Fitting a nanobody to a Chitinophaga response regulator

The surface covered by the starting nanobody was a patch of helical valine and isoleucine side chains, bordered by serines, a histidine and a proline-containing tail. It belonged to the target, a response regulator receiver domain-containing protein from Chitinophaga.

Target sequence: MTPSFLPGRFQNITRKKLLLIDADVCFGASLKEALAQVHYDVDWELDHKAALQRAQSTPYSLVLMDDHVHGTAVPELIREMQHPHKPQIIVYGTALIATEEEDCIAAGATGFLTKCTDDISSLVIKIIGLTARPNFPCDN

Starting binder: QVQLVESGGGLVQPGGRLRLSCAASGFTSPPPLMQWYRQSPGTERELVAAILILSGSTDYGDSVKGRFTISRDNAKTTVYLEMNSLKPEDTATYYCSAYDDGDFYWGRGTQVTVSS

In silico complex, binder last:
């Protein structure tokens, strides 16, 4: 048996817990539902203070936040969310300001996605692609 | 044990077409997302097409939009990639992937070569 034929898969122990931070009630509800269909266990908070409290008590694998959660402090929120559980953090937004994306990445975000309001399915597919880039078969 | 088996690859002339199939087995229930990726030598693996199994919603890489179509069978255990108007730059190993519960599962790949 060669290493190239060993199953290279992650353990499917539990559903991944996701914290969604989005104050847009309609978009947030639609995104939560779409993420649930790909088997995330989604906790949704409209408020960053409540979100921080949850992130400190629950080891989320992914934090997904809108880039206008506070209007001014998304990179700072990213830094605070790193502890204690160090979840992956993805920011999504409608802003086309390159410095905002750079600041989020520098603060520790896994990625920044442009929000396409006409296709939540495409956003979900891109989120999954950023969070789950495991080894390809020929790397095992 | 989860298994993804691709078929349908081969050698084709530019402008031609191929249909790839990916049969999924070993899942307790249909995985919620299935995808096609491709990789040419010296490049990063890129997303070609994706389908959310329950809703049937699809997405495509920019380079294949309008030429490639992903679909699924009624049992939601096989996905297809219909490739039309093939170009030499479509030459790559094509991999089927399934996402389930935070993990990606991969097939061994099938070679597509568009000769010119």
């Amino acid at each position: 048996m060669t290493p190239s034929f060993l199953p290279g898969r992650f353990q499917n122990i539990t559903r991944k817990k996701l914290l969604l931070i989005d104050a847009d009630v309609c978009f947030g509800a639609s995104l939560k539902e779409a993420l649930a269909q790909v088997h995330y266990d989604v906790d949704w908070e409209l408020d960053h203070k409540a979100a921080l409290q949850r992130a400190q008590s629950t080891p989320y694998s992914l934090v997904l936040m809108d880039d206008h959660v506070h209007g001014t402090a998304v990179p700072e929120l990213i830094r605070e969310m790193q502890h204690p559980h160090k979840p992956q953090i993805i920011v999504y937004g409608t802003a086309l300001i390159a410095t905002e994306e750079e600041d989020c990445i520098a603060a520790g975000a896994t990625g920044f996605l442009t929000k396409c309001t006409d296709d939540i399915s495409s956003l979900v597919i891109k989120i999954i692609g950023l969070t789950a880039r495991p080894n390809f078969p020929c790397d095992n | 044990q989860v298994q993804l088996v691709e078929s349908g690859g081969g050698l084709v002339q530019p402008g031609g077409r191929l249909r790839l199939s990916c049969a999924a087995s070993g899942f307790t229930s249909p995985p919620p997302l299935m995808q096609w990726y491709r990789q040419s030598p010296g490049t990063e693996r890129e997303l070609v097409a994706a389908i959310l199994i329950l809703s049937g919603s699809t997405d495509y890489g920019d380079s294949v939009k309008g030429r490639f179509t992903i679909s699924r069978d009624n049992a939601k255990t096989t996905v297809y990639l219909e490739m039309n108007s093939l170009k030499p730059e479509d030459t790559a190993t094509y991999y089927c992937s399934a996402y389930d519960d935070g993990d990606f599962y991969w097939g061994r790949g099938t070679q597509v070569t568009v000769s010119s």

All structures and changes in binding described here were computational predictions, and none was checked by experiment. Each step made one mutation in the parent sequence, the best binder up to that point. Residues are numbered sequentially along each chain, without an antibody numbering scheme.

The first step, Y99→E in CDR3, was expected to reduce affinity. Like tyrosine, glutamate touched target I128, and it added a salt bridge to target K16, but binder D100 lost its hydrogen bond to target H39. The new charge pair apparently could not make up for losing that bond and the aromatic ring.

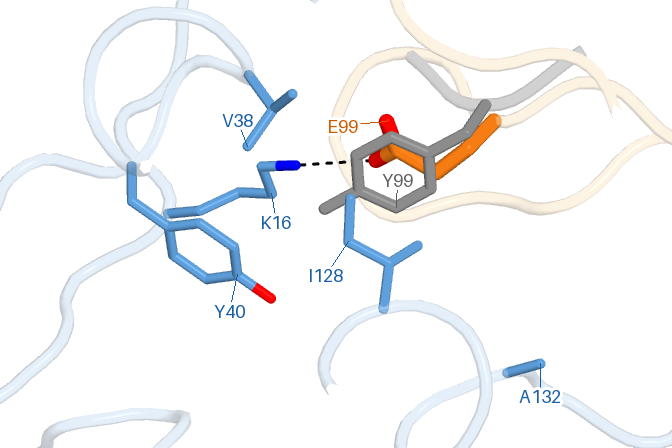
Y99→E is shown near target K16, V38, Y40 and I128, with the old side chain gray, the new one orange and target residues blue. Here and below, any dashes link polar atoms that lie close in one sampled model; some don't hold up in repeat predictions, and the text doesn't count them.

At the same position, Y99→F was expected to enhance affinity. Phenylalanine kept the contact with target I128 and also reached V38 and Y40. The binder shifted, forming salt bridges from its D59 to target K126 and from its D101 to target R15. Removing the hydroxyl probably let the ring settle better into this hydrophobic patch. F99 entered the parent sequence.

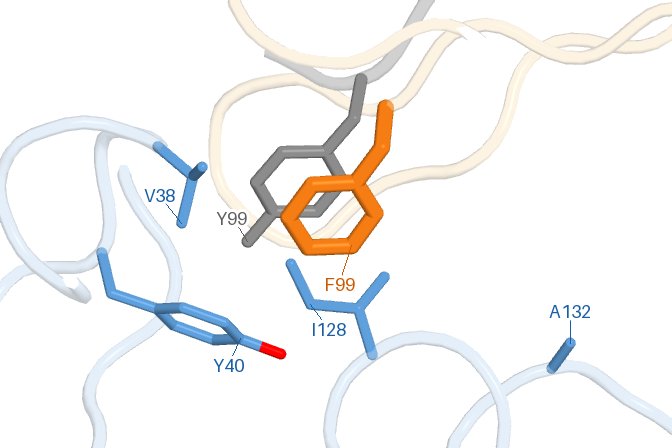
Y99→F is shown among target V38, Y40, I128 and A132.

In CDR2, A50→Y was expected to reduce affinity sharply. The alanine methyl group had rested against target I125, whereas with tyrosine the binder could not be placed reliably. There may have been no room for a ring.

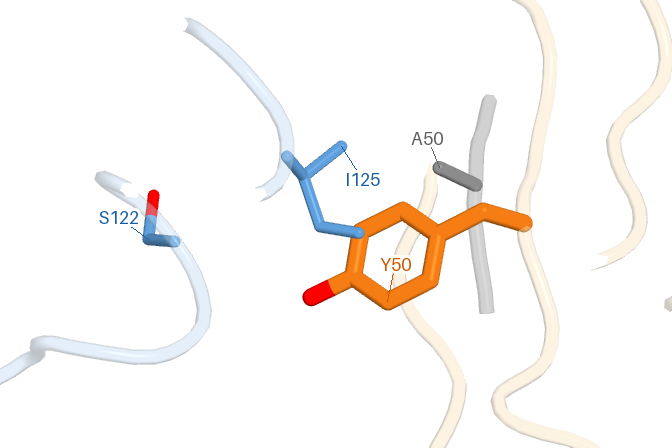
A50→Y is shown beside target S122 and I125.

For A50→W, a large reduction in affinity was also expected. No dependable model of the complex emerged, so new contacts could not be assigned, but the result again suggested crowding against target I125. Alanine stayed.

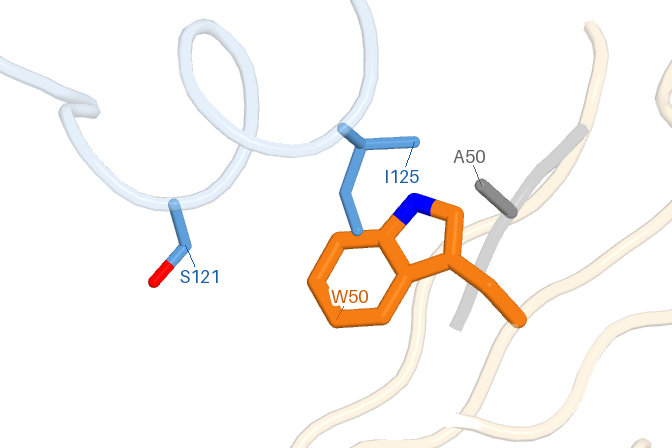
A50→W appears with target S121 and I125.

The CDR3 mutation D101→N was expected to enhance affinity. Aspartate had made a salt bridge with target R15 and a main-chain hydrogen bond with K16. Asparagine gave up both, still lay against R15, and bonded to the backbone of target N12. Binder D59 lost its bond to target S122, but the binder's N-terminus joined the interface: Q1 touched target F10, while V2 touched target Q11 and paired backbones with R9. An amide can donate hydrogen bonds as a carboxylate cannot, which may have helped engage the target's N-terminal loop. N101 was carried forward with F99.

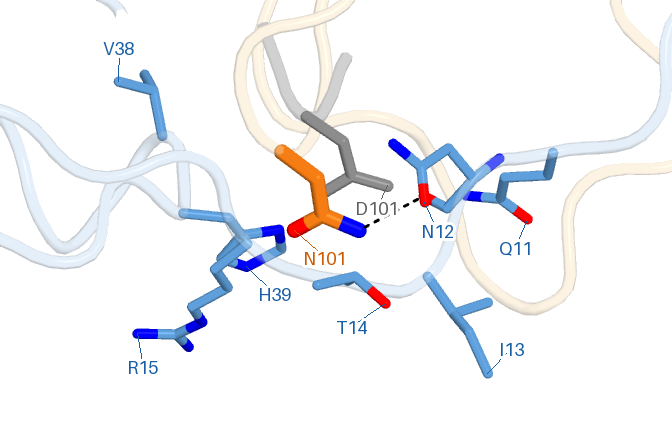
D101→N is shown with target Q11 through R15, V38 and H39.

Next door, D100→A was expected to reduce affinity greatly. Aspartate had hydrogen-bonded to target Q11 and H39, whereas alanine only grazed H39. Although binder N101 gained a bond to that histidine, the contacts of binder Q1 and V2 disappeared. The aspartate seemed to hold two parts of the target surface together.

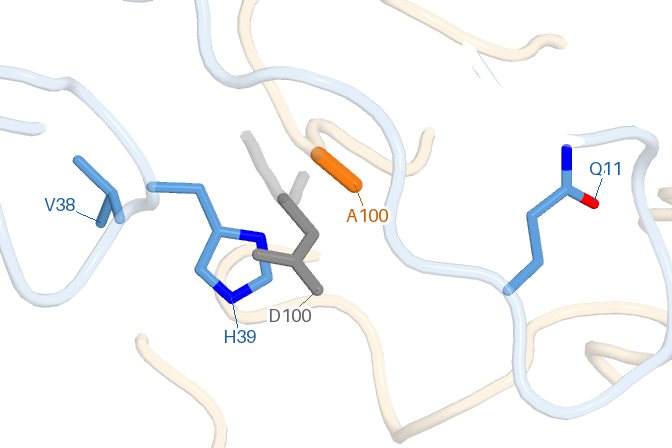
D100→A is shown near target Q11, V38 and H39.

With D100→L, affinity was expected to fall. Leucine scarcely reached target H39 and replaced neither hydrogen bond. The binder moved, regaining the bond from its D59 to target S122 but losing its N-terminal contacts. Hydrophobic bulk appeared to be a poor substitute for the carboxylate, and D100 remained.

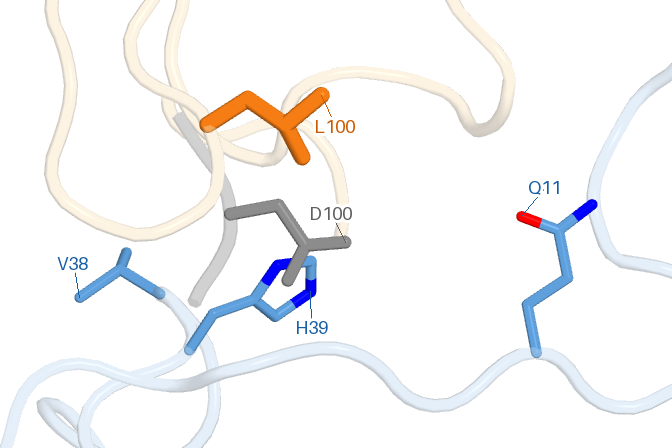
D100→L appears alongside target Q11, V38 and H39.

Further along CDR3, G102→N was expected to reduce affinity substantially. The glycine backbone had hydrogen-bonded to target K16, while asparagine instead pressed against target K16 and Y40. The binder shifted and lost its Q1 and V2 contacts, though its D59 regained target S122. The loop probably depended on glycine's small size or backbone freedom.

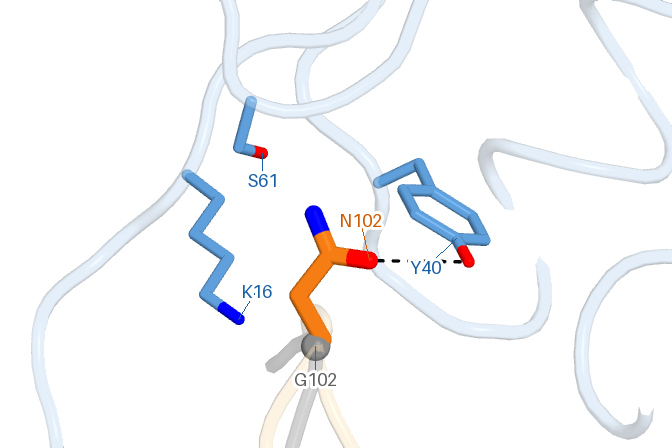
G102→N is shown beside target K16 and Y40.

Back in CDR2, A50→V was expected to reduce affinity. Valine touched target I125 as alanine had, but the binder changed position and its N-terminal contacts were lost. Together with the two aromatic mutations, this suggested a tight space in which even two extra carbons disturbed distant contacts.

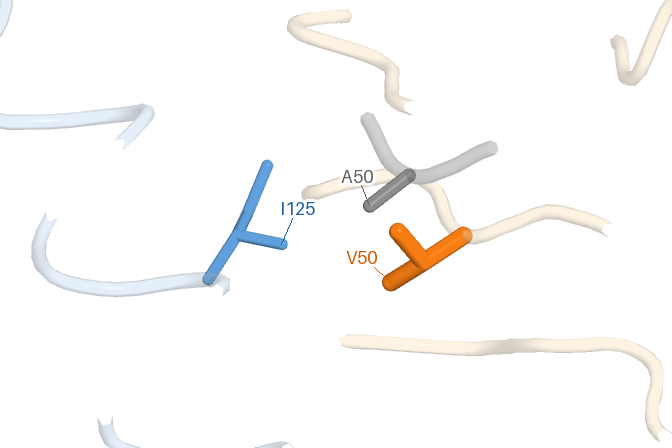
A50→V is shown against target I125.

In CDR1, T28→V was expected to enhance affinity. Both residues made the same backbone hydrogen bond to target Q11, so the contacts did not explain the gain. Valine keeps threonine's branched shape while exchanging a hydroxyl for a methyl group. V28 joined F99 and N101 in the parent sequence.

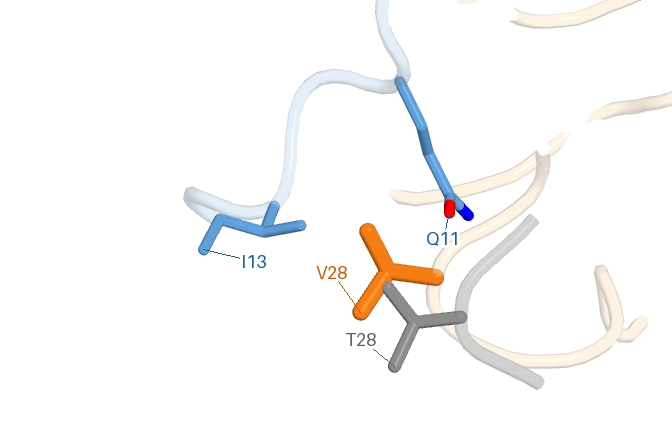
T28→V appears with target Q11 and I13.

The step D100→H in CDR3 brought a large expected reduction in affinity. Histidine held no consistent contact where aspartate had bonded to target Q11 and H39. In the shifted complex, binder N101 bonded to the backbone of target T14, but binder Q1 lost its packing against target G8 and F10, and binder V2 its bond to target R9. Polarity alone seemed insufficient at position 100.

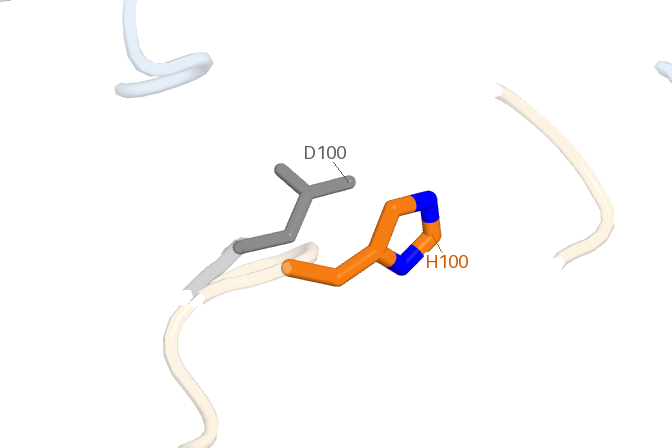
D100→H is shown with the old binder superimposed on the new pose and no target residue close enough to draw.

The CDR1 mutation V28→P was expected to reduce affinity. The backbone bond to target Q11 vanished, and proline found no lasting partner. Binder N101 gained bonds to the backbone of target T14, K16 and V38, but the N-terminal contacts with target G8, R9 and F10 were lost. Proline's constrained backbone, which lacks an amide hydrogen, probably suited this loop poorly.

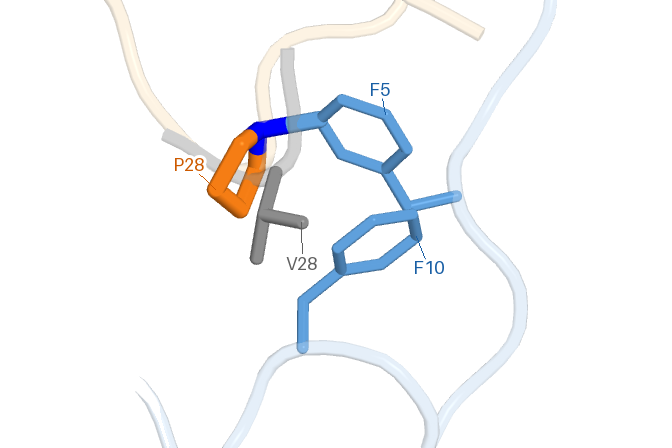
V28→P is shown near target F5 and F10, with the old binder superimposed on the new pose.

For V28→G, the expected reduction in affinity was large. Glycine likewise lost the bond to target Q11, and the same N-terminal contacts went with it. Since both a rigid and a flexible residue failed to keep this bond, a branched side chain may have helped position the backbone. V28 was retained.

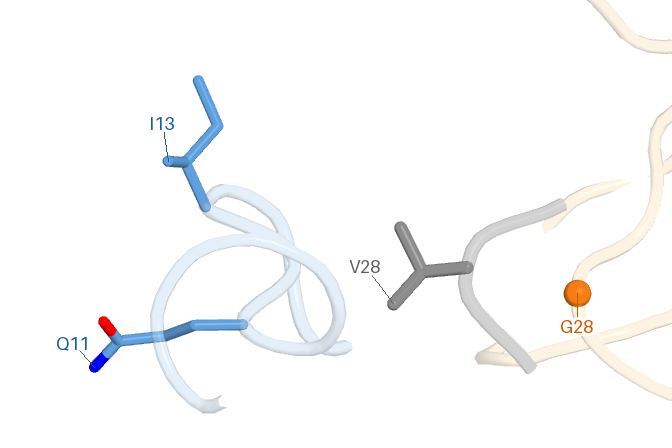
V28→G is shown beside target Q11 and I13.

In CDR2, D59→Y was expected to leave affinity about the same. Aspartate had touched target I125 and formed a salt bridge with K126, whereas tyrosine lay across target S122, I125 and K126. Binder L33 gained contact with target I125, and binder R45 with target R133 and P134, while binder G102 lost its bond to target K16. Added packing seemed to balance the lost polar interactions, and the parent sequence kept D59.

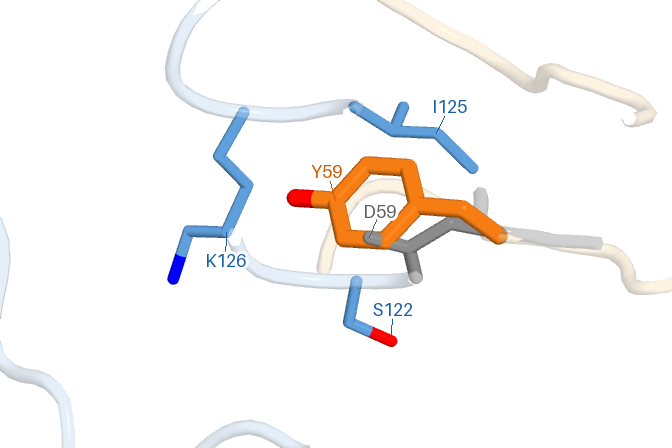
D59→Y appears with target S122, I125 and K126.

The CDR1 step F27→N was expected to reduce affinity severely. The ring had leaned on target Q11, but asparagine made no persistent contact. The binder moved, gaining a main-chain bond from its N101 to target V38 and losing its N-terminal contacts with target G8, R9 and F10. The broad aromatic face probably helped support that target loop.

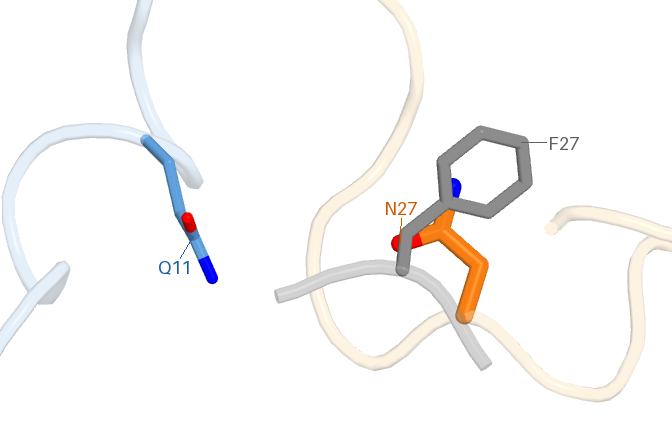
F27→N is shown next to target Q11.

At the end of CDR3, Y105→E was expected to reduce affinity. Tyrosine had rested against target R9 and Q11 and bonded to the backbone of N12. Glutamate held none of these, despite a charge complementary to arginine. Binder F27 and D100 now touched target F10, and binder V28 packed against target Q11, but the N-terminal contacts with target G8, R9 and F10 were again lost. Tyrosine's shape appeared more useful here than a negative charge.

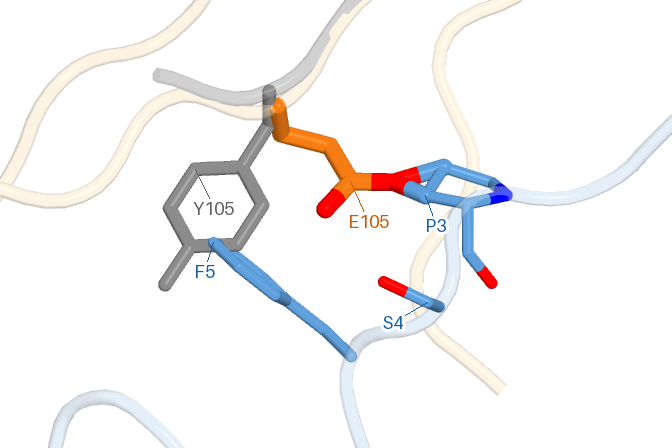
Y105→E is shown near target P3, S4 and F5, with the old binder superimposed on the new pose.

With D100→F in CDR3, reduced affinity was expected. The ring lay against target H39 but could not reproduce the hydrogen bonds to it and to Q11. The binder shifted and lost the same N-terminal contacts. Every replacement at position 100 had removed both bonds, a likely common cause, although the contacts did not explain why alanine and histidine fared worst.

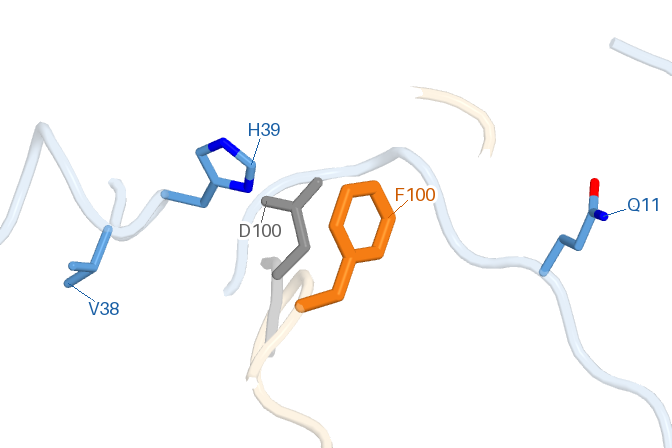
D100→F is shown with target Q11, V38 and H39.

The best design combined T28→V, Y99→F and D101→N. Its interface was modelled with confidence, and it was expected to have much higher affinity than the starting nanobody.

Final binder: QVQLVESGGGLVQPGGRLRLSCAASGFVSPPPLMQWYRQSPGTERELVAAILILSGSTDYGDSVKGRFTISRDNAKTTVYLEMNSLKPEDTATYYCSAFDNGDFYWGRGTQVTVSS

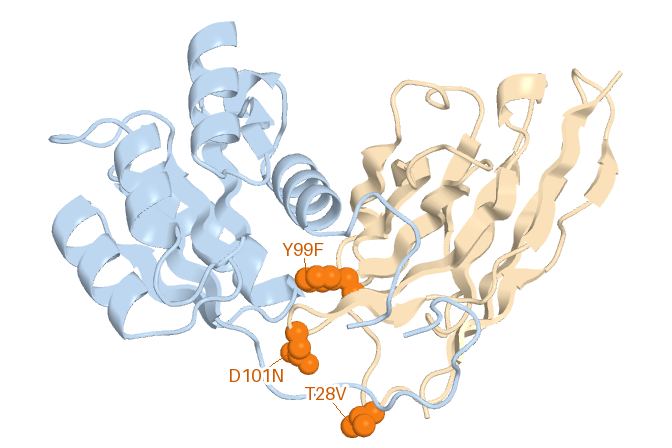
The final complex is shown with the target pale blue, the binder pale orange and the side chains that differ from the start as orange spheres.

On the target's helical patch, the predictions favored closely fitted hydrophobic side chains. Binder position 99 did best with phenylalanine against target V38, Y40 and I128, and position 50 with a small alanine against target I125. Binder P32, L33, L52 and F104 also covered this surface but were never varied. Position 59 accepted either aspartate or tyrosine.

Along the target's N-terminal loop, the predictions favored specific hydrogen bonds supported by aromatic packing. In the binder, this meant aspartate at 100 to link target Q11 and H39, asparagine at 101 to reach the target N12 backbone, and glycine at 102 beside target K16. It also meant valine at 28 and rings at 27 and 105 around target Q11. The predictions disfavored added bulk at 50 or 102, glutamate at 99 or 105, asparagine at 27, proline or glycine at 28, and every tested replacement of D100. Many of those mutations also broke contacts made by binder Q1 and V2, so the favored side chains were those that fitted locally while keeping the binder's N-terminus against the target loop.